MTLFCQEPSEGNIEYKRNLEKFTRVKFEKYSTQLKYRIIEGNGKAIYIIGINDNGNVYGISKETISYTINLVNYISSNIDSYINYILKCKYLNKQFLIFSIVANFDIRTLPFICN and the binder are given here as sequences. The target is a Schlafen AlbA-2 domain-containing protein from a viral metagenome, possibly one domain of a longer chain. Its sequence is the one that opens this paragraph, and residues on both chains are numbered from the first letter shown.

Starting minibinder, 94 residues: KKKKKKKKSADSVELEIYDDNFKPIRIRFPAGNAKFLMKAAIKLLNILGSFKPPKNKKEFAKFFLKKFLKLAKKGGDPESVTIKDDDGKIYKIN

Structure prediction before any mutation:
């Protein structure tokens, strides 16, 4: 079941199947990935959790939604960014989330201090 | 036995705009149009990230609905999208 195109290699859109078994290594990796998408998107990115790279719905469980939102908050904060909007999506008893992430920094004029 | 209304629930995508302070706006559309309409929803989220969103919840719902309908009409399927705002008012794409 395909609701999306394959994840584009360029641009401001990032797919993830889920954020389960989240580790410190994944935290740093996902923060870096999202940061590059935000830079390519001139200060904003779309982060979709519950979708395979090929655009097929993978789905996240109902009970992991709050956990997922909390983790996306952590990832966004780590790169001086915040969640602007959330779309909660349902398809064929599967759920996925679309996040609009916006930078707190100006990528053109402000120094970016990487931590 | 019963033919299940699967095509209504199984063939549709439902979006909720998540707002901690207000009832969610729910948008439902057929899965056959879903790829185009999901693309329209992503475009709208990008547009919202570029503008100051309306502070008033009624104005936000009207803003989102107006922009989404405009993008959805470019897909050429006017019959299948129903939008319900936080006052219970129903909008259809014409």
């Amino acid at each position: 079941m395909t609701l999306f195109c394959q994840e584009p290699s360029e641009g401001n859109i990032e797919y993830k199947r889920n954020l389960e078994k989240f580790t410190r290594v994944k935290f740093e990796k996902y923060s870096t990935q999202l940061k590059y998408r935000i830079i390519e998107g001139n200060g904003k990115a779309i982060y979709i959790i519950g979708i395979n790279d090929n655009g097929n719905v993978y789905g996240i469980s109902k009970e992991t939604i709050s956990y997922t939102i909390n983790l996306v908050n952590y990832i966004s904060s780590n790169i001086d960014s915040y969640i602007n909007y959330i779309l909660k999506c349902k398809y064929l008893n599967k759920q996925f989330l679309i996040f609009s992430i916006v930078a707190n920094f100006d990528i053109r004029t402000l120094p970016f201090i990487c931590n | 036995k019963k033919k299940k209304k699967k095509k209504k629930s199984a063939d549709s995508v439902e979006l909720e705009i998540y707002d901690d302070n207000f009832k969610p706006i729910r948008i439902r559309f057929p899965a056959g149009n879903a790829k185009f309409l999901m693309k329209a929803a992503i475009k709208l989220l990008n547009i919202l990230g570029s503008f100051k969103p309306p502070k008033n919840k009624k104005e936000f719902a009207k803003f989102f609905l107006k922009k989404f309908l405009k993008l959805a009409k470019k897909g050429g399927d006017p019959e299948s999208v129903t939008i319900k705002d936080d006052d219970g008012k129903i909008y259809k794409i014409n």

Nothing here has been measured in a laboratory: the structures are computed, and each mutation's effect is judged by how confident a structure prediction model is in the resulting interface.

## Design 1: A34M + N46Q

Both mutations sit on the binder's first helix. A34 only just reaches target L3, while N46 hydrogen-bonds to target N12 and rests against K44 and I46. The double mutant scores level with the parent, so the starting design stays the parent. M34 now makes fuller contact with L3 and adds Y91. Q46 keeps the hydrogen bond to N12 and the contact with I46, but no longer touches K44. A small gain at one position may be offsetting a small loss at the other, though the pair cannot be separated.

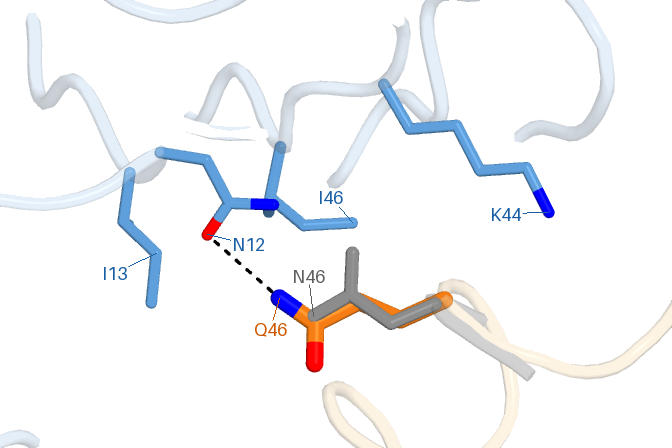
Close-up of N46Q, with the old side chain in gray, the new one in orange and target residues N12, I13, K44 and I46 in blue. Only one of the repeated predictions is pictured each time, with dashes for its possible hydrogen bonds; the text follows the consensus of the predictions, so the two can differ.

## Design 2: L45M + N46D

These neighbors lie on helix 1. L45 is buried against target I46, Y85, L87, I98 and S100; N46 has the N12, K44 and I46 contacts described above. Together the mutations are predicted to improve binding by a large margin, and this design becomes the parent. M45 covers Y85, I86, L87 and I98, and its backbone hydrogen-bonds to S100. D46 keeps N12 and I46 and gains a salt bridge with K44, while S50 gives up its own hydrogen bond to K44. Placing a negative charge beside a lysine is a likely part of the gain, but L45M may contribute as well.

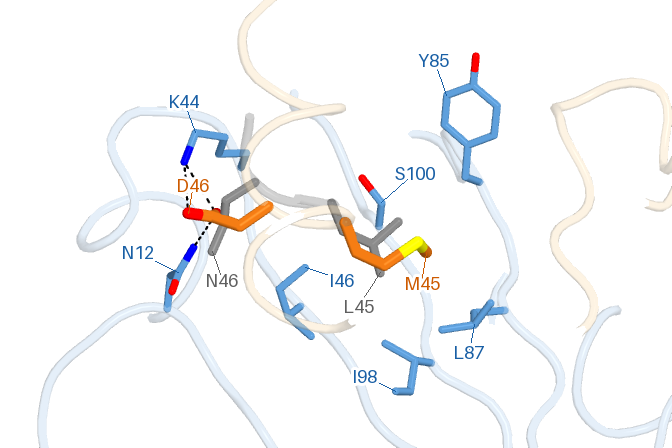
Close-up of L45M and N46D with target residues N12, K44, I46, Y85, L87, I98 and S100.

## Design 3: S12L + M38Y

S12, on the binder's first strand, lies at the edge of target K90, Y91 and L92. M38, on helix 1, fills a space lined by target L3, F4 and F96. With both changed, the design scores far below the parent and is set aside. Y38 keeps those three contacts, adds C89 and hydrogen-bonds through its side chain to the backbone of K90; L12 still only grazes L92. Around them, L15 loses C89, A31 loses Y91 and I42 loses I48. The bulkier tyrosine may disturb its neighbors, so a new hydrogen bond does not guarantee a better interface.

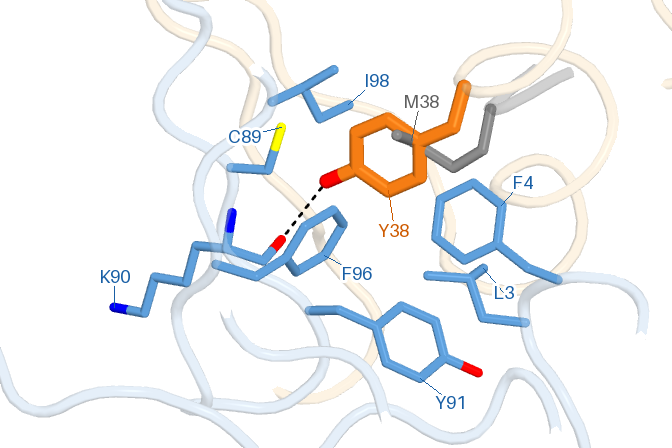
Close-up of M38Y with target residues L3, F4, C89, K90, Y91, F96 and I98.

## Design 4: I17L + D19H

I17 is on strand 1 and packs against target Y85 and L87. D19, in the loop that follows, also lies against Y85. This pair scores clearly above the parent and is carried forward. L17 and H19 touch the same target residues as their predecessors. Elsewhere, M45 reaches F99 and the backbone of D46 hydrogen-bonds to K44, while A31 loses Y91. The direct contacts are so similar that they do not explain the improvement.

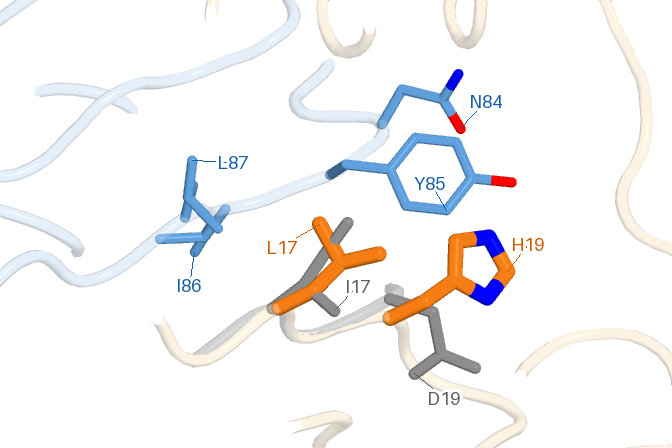
Close-up of I17L and D19H with target residues N84, Y85, I86 and L87.

## Design 5: L15V + E16L

On strand 1, L15 packs against target L87 and C89. Its neighbor E16 pairs with K88 twice: through a backbone hydrogen bond and through a salt bridge from its side chain. Changing both is predicted to impair binding severely, and the parent stands. V15 still touches L87 and C89, and L16 retains the backbone hydrogen bond and lies against K88, but the salt bridge is gone. Losing that charge pairing is a plausible cost, although the smaller side chain at position 15 could also matter.

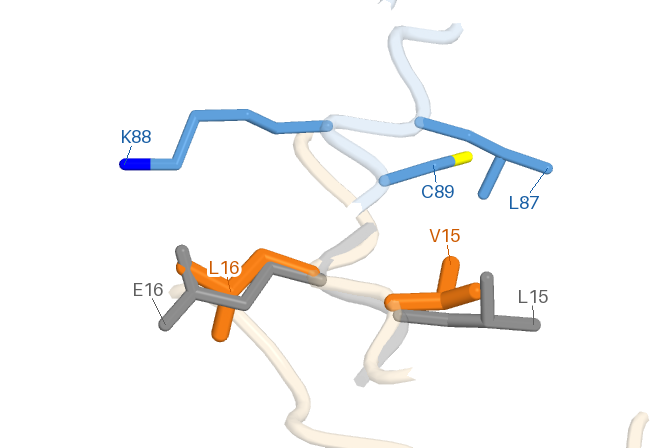
Close-up of L15V and E16L with target residues L87, K88 and C89.

## Design 6: Y18F + K35I + D46K

Y18, on strand 1, makes a backbone hydrogen bond with target I86 and packs against K88. K35, on helix 1, sits loosely near T2 and L3. D46 holds N12 by a hydrogen bond and K44 by a salt bridge and a backbone hydrogen bond, and also packs against I46. The triple mutant scores below the parent, which is kept. F18 preserves the backbone pairing, and I35 settles more firmly on L3. K46 still hydrogen-bonds to N12 and touches I13 and I46, but both links to K44 are lost. Swapping a negative charge for a positive one near a lysine is the likeliest problem, though three mutations changed at once.

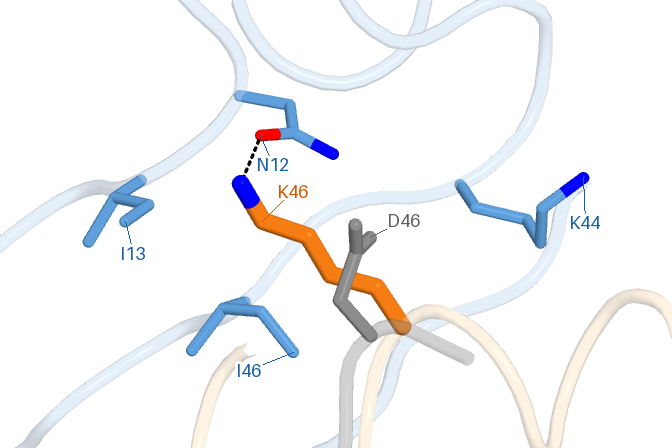
Close-up of D46K with target residues N12, I13, K44 and I46.

## Design 7: E16P + M38F

E16 again brings its backbone hydrogen bond and salt bridge with target K88, and M38 its contacts with L3, F4 and F96. The double mutant is predicted to impair binding, so the parent does not change. The binder shifts on the target. P16 merely grazes I86, having lost both links to K88, and F38 gains C89 and Y91 but gives up L3. Farther along the strand, E14 loses its backbone pairing with K90, V13 loses Y91 and L15 loses C89. Proline has no backbone N–H to offer, which may weaken the strand's pairing with the target; M38F is not cleared of blame.

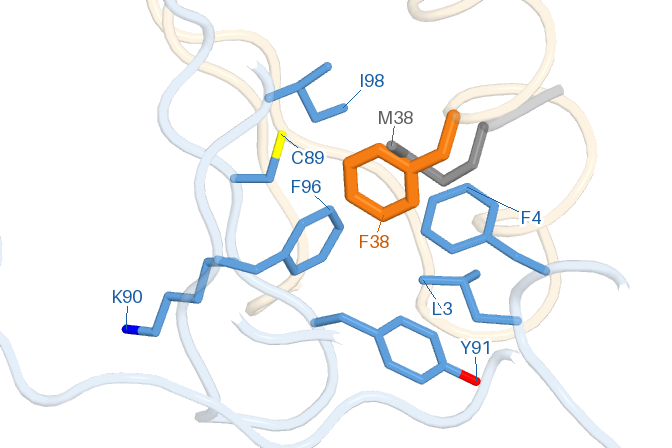
Close-up of M38F with target residues L3, F4, C89, K90, Y91, F96 and I98.

## Design 8: H19N + F60M

H19, in the loop after strand 1, and F60, on the second helix, both pack against target Y85. Replacing them leaves the score essentially where it was, and the parent is retained. N19 stays on Y85 and its side chain hydrogen-bonds to the backbone of N84. M60 also stays on Y85, where F22 now joins it. Both replacements keep contact with the tyrosine, which may be why so little changes.

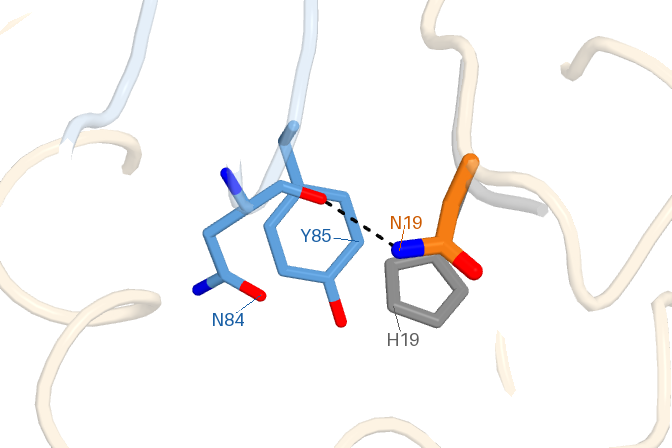
Close-up of H19N with target residues N84 and Y85.

## Design 9: Y18F + A41Q

Y18 has its backbone hydrogen bond with target I86 and its contact with K88. A41, on helix 1, lies close to L87 with little real contact. The result falls far below the parent, which remains in place. The model no longer settles on a reliable placement for the binder, so there are no new contacts to interpret. Y18F kept its backbone pairing in Design 6, which draws suspicion toward the larger, polar Q41 near L87, but no design tests either mutation alone.

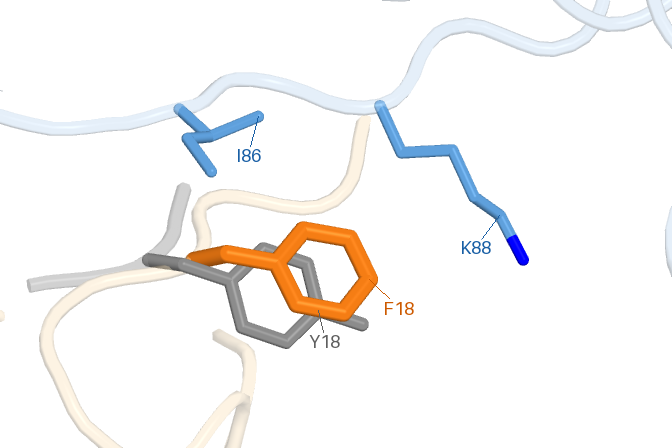
Close-up of Y18F with target residues I86 and K88.

## Design 10: I27F + A34M + F60L

I27, on strand 2, has no lasting contact with the target. A34 touches target Y91, and F60 packs against Y85. The three mutations together are predicted to improve binding plainly, and this design becomes the parent. M34 holds Y91 and adds L3, L60 stays on Y85, and F27 still does not touch the target. Nearby, A31 regains Y91 and K35 reaches T2, while M45 loses S100 and D46 loses its backbone hydrogen bond to K44. The longer M34 side chain may help by covering more nonpolar surface, yet A34M brought no overall gain in Design 1, so the credit stays shared.

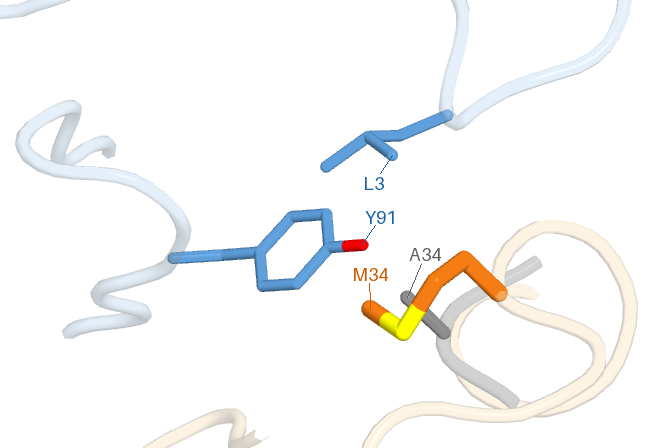
Close-up of A34M with target residues L3 and Y91.

## Design 11: E14D + L60Q

E14, on strand 1, makes a backbone hydrogen bond with target K90, and L60 packs against Y85. With both altered, the score drops below the parent's, and the parent is kept. D14 retains the backbone hydrogen bond. Q60 has only slight contact with Y85, and L15 loses L87, although the backbone of L48 gains a hydrogen bond to N84. A polar side chain is probably a poorer partner for the tyrosine's ring than leucine.

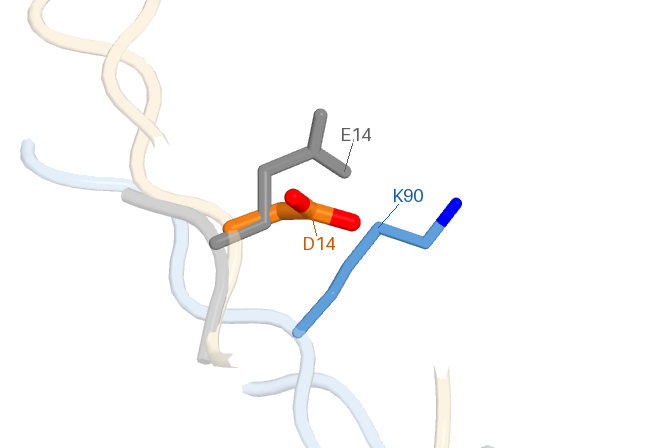
Close-up of E14D with target residue K90.

## Design 12: S12D + L15E + M45I

S12 lies at the fringe of target K90 and Y91. L15 packs against L87 and C89, and M45 against Y85, I86, L87, I98 and F99. This combination scores far below the parent, which is not replaced. No dependable placement is predicted, so the new contacts cannot be read. Putting a charged glutamate where leucine met nonpolar residues is a likely contributor, but the other two mutations cannot be excluded.

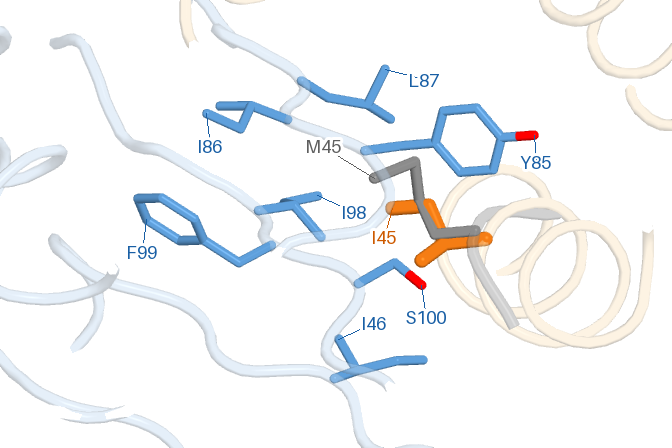
Close-up of M45I with target residues I46, Y85, I86, L87, I98, F99 and S100.

## Design 13: N21K + I90K

Neither residue has a lasting contact with the target: N21 is in a loop and I90 is on strand 4. The double mutant scores plainly above the parent and takes its place. K21 and K90 remain away from the target. The backbone of L48 gains a hydrogen bond to target N84, while the side chain of H19 loses one to that residue's backbone. These contacts do not account for the gain.

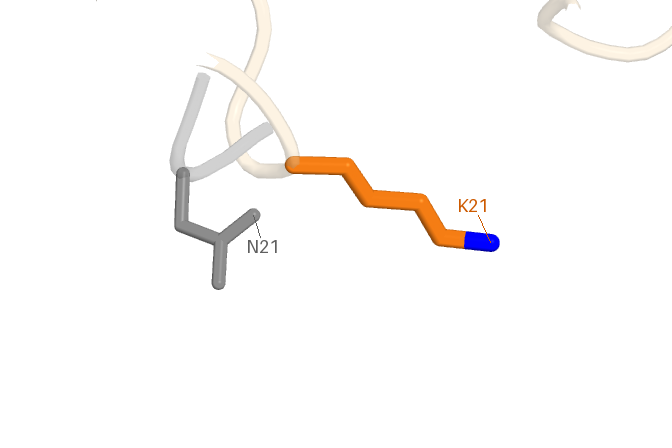
Close-up of N21K, with no target residue close enough to be drawn.

## Design 14: E14D + D20G

E14 has its backbone hydrogen bond with target K90, while D20, in the loop after strand 1, does not touch the target. Making both changes produces no meaningful difference in score, and the parent stays. D14 keeps the backbone hydrogen bond. H19 regains its side-chain hydrogen bond to the backbone of N84, and L48 loses its backbone one to the same residue. Aspartate and glutamate carry the same charge, so this modest change of length may simply be tolerated.

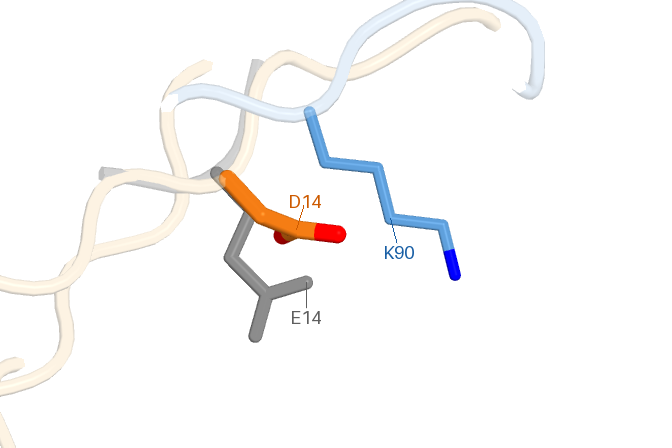
Close-up of E14D with target residue K90.

## Design 15: E16W + M38H + A41S

E16 pairs with target K88 through its backbone and a salt bridge, M38 packs against L3, F4 and F96, and A41 lies at the margin of L87 and I98. The triple mutant is predicted to impair binding badly; the parent is unchanged. W16 retains the backbone hydrogen bond and contact with K88 but not the salt bridge. H38 and S41 keep their predecessors' neighbors, while I42 loses I13 and I46. The missing charge pair is a reasonable suspect, as is a more polar residue at position 38.

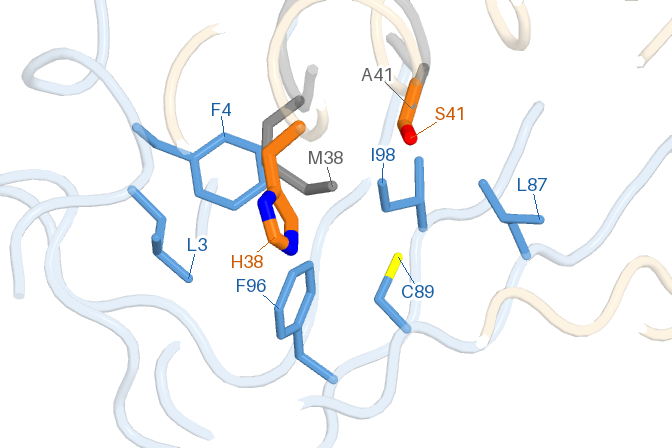
Close-up of M38H and A41S with target residues L3, F4, L87, C89, F96 and I98.

## Design 16: M34Q + I42V

On helix 1, M34 packs against target L3 and Y91, and I42 against F4, I13, I46 and I48. Together these mutations put the design below the parent, which carries on. Q34 keeps both neighbors and adds a hydrogen bond to Y91. V42 retains only F4, and F64 on helix 2 loses L87. Valine is smaller than isoleucine and probably fills this nonpolar pocket less well.

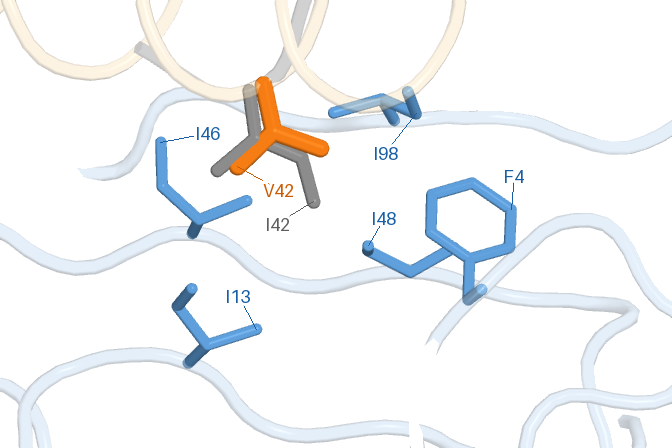
Close-up of I42V with target residues F4, I13, I46, I48 and I98.

## Design 17: L15F + H19Y

L15 packs against target L87 and C89, and H19 against Y85. The pair is predicted to impair binding, leaving the parent as it was. F15 and Y19 touch exactly the same target residues as before. The contact pattern therefore offers no explanation; the larger ring at position 15 may fit less comfortably, but this is only a possibility.

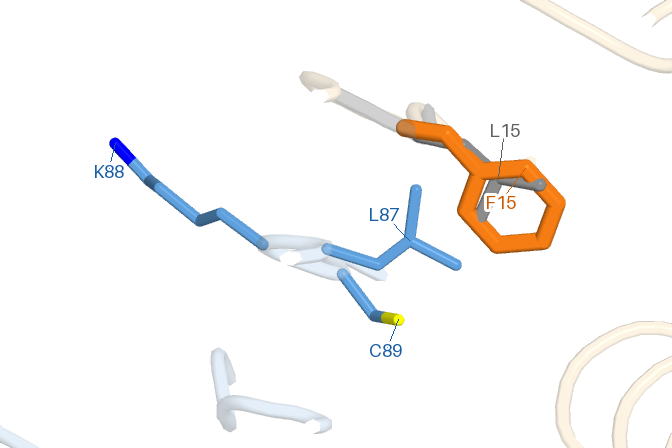
Close-up of L15F with target residues L87, K88 and C89.

## Design 18: E14R + G49K

E14 has its backbone hydrogen bond with target K90. G49, near the end of helix 1, lies close to K44, N84, S100 and V102 without firm contact. The design scores far below the parent and is not adopted. R14 keeps the backbone hydrogen bond but brings a positive charge close to K90. K49 stays only near N84, and I42 loses I13. Repulsion between like charges probably contributes, with the bulk added at position 49 as another candidate.

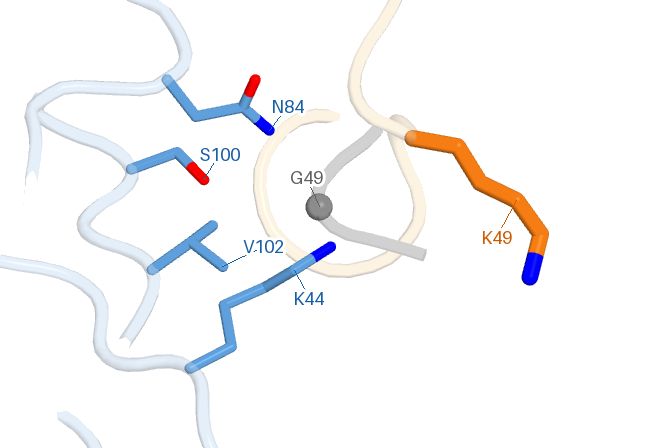
Close-up of G49K with target residues K44, N84, S100 and V102.

## Design 19: M38Q + L48V

M38 packs against target L3, F4 and F96. L48 packs against Y85 and makes a backbone hydrogen bond to N84. Replacing both is predicted to impair binding by a wide margin, and the parent is kept. Q38 holds on to F4 alone. V48 still touches Y85, but its backbone hydrogen bond is gone; K35 also loses L3, and I42 loses I46. A polar side chain probably suits the nonpolar surroundings of position 38 poorly, though L48V may share the cost.

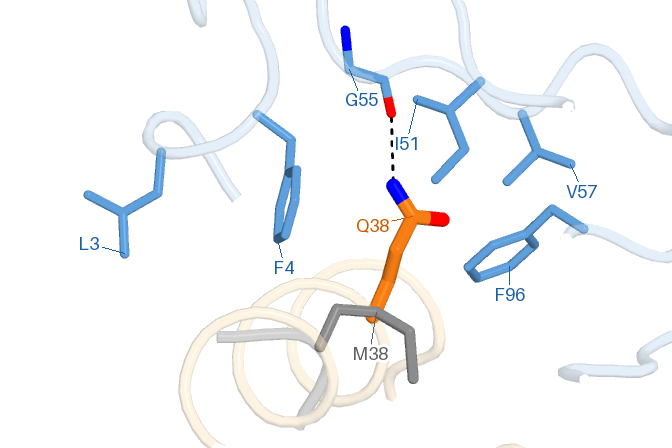
Close-up of M38Q with target residues L3, F4, I51, G55, V57 and F96.

## The best design

The best design overall is the one reached with N21K + I90K. It also carries L45M, N46D, I17L, D19H, I27F, A34M and F60L, and it scores far above the starting design.

Final binder sequence: KKKKKKKKSADSVELELYHDKFKPIRFRFPAGNMKFLMKAAIKLMDILGSFKPPKNKKELAKFFLKKFLKLAKKGGDPESVTIKDDDGKKYKIN

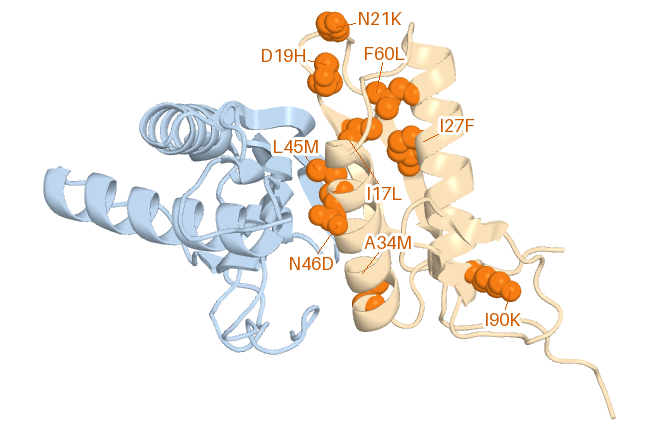
The whole final complex, with the target in pale blue, the binder in pale orange and the side chains that differ from the start shown as orange spheres.

## What this target wants from a binder

The predictions favor a binder strand that pairs with the target's edge from I86 to K90. Binder residues 14, 16 and 18 carry the backbone hydrogen bonds. Proline at 16 coincides with their partial loss. Glutamate suits 16, where it can also pair with K88; leucine, proline and tryptophan all appear in designs that score lower. At 14, aspartate seems tolerable, whereas arginine, beside K90, appears in a much poorer design.

Between these residues, position 15 favors leucine against L87 and C89. Valine, phenylalanine and glutamate each belong to losing combinations. Position 17 accepts isoleucine or leucine.

Helix 1 supplies the nonpolar core. Methionine at 38 suits L3, F4 and F96 better than any combination containing tyrosine, phenylalanine, histidine or glutamine. Isoleucine at 42 and methionine at 45 fill the neighboring surface, and methionine at 34 covers L3 and Y91. At 46, aspartate is favored beside K44, and lysine is best avoided. Position 41 probably needs to stay small and nonpolar, since glutamine and serine both occur in much weaker designs.

Helix 2 needs a nonpolar residue at 60 against Y85: phenylalanine, methionine and leucine all serve, while glutamine looks weaker. Because every design changes at least two residues, these are preferences to test singly, not settled rules. The gain from N21K + I90K is a further caution: positions away from the interface can shift the prediction for reasons that contacts do not reveal.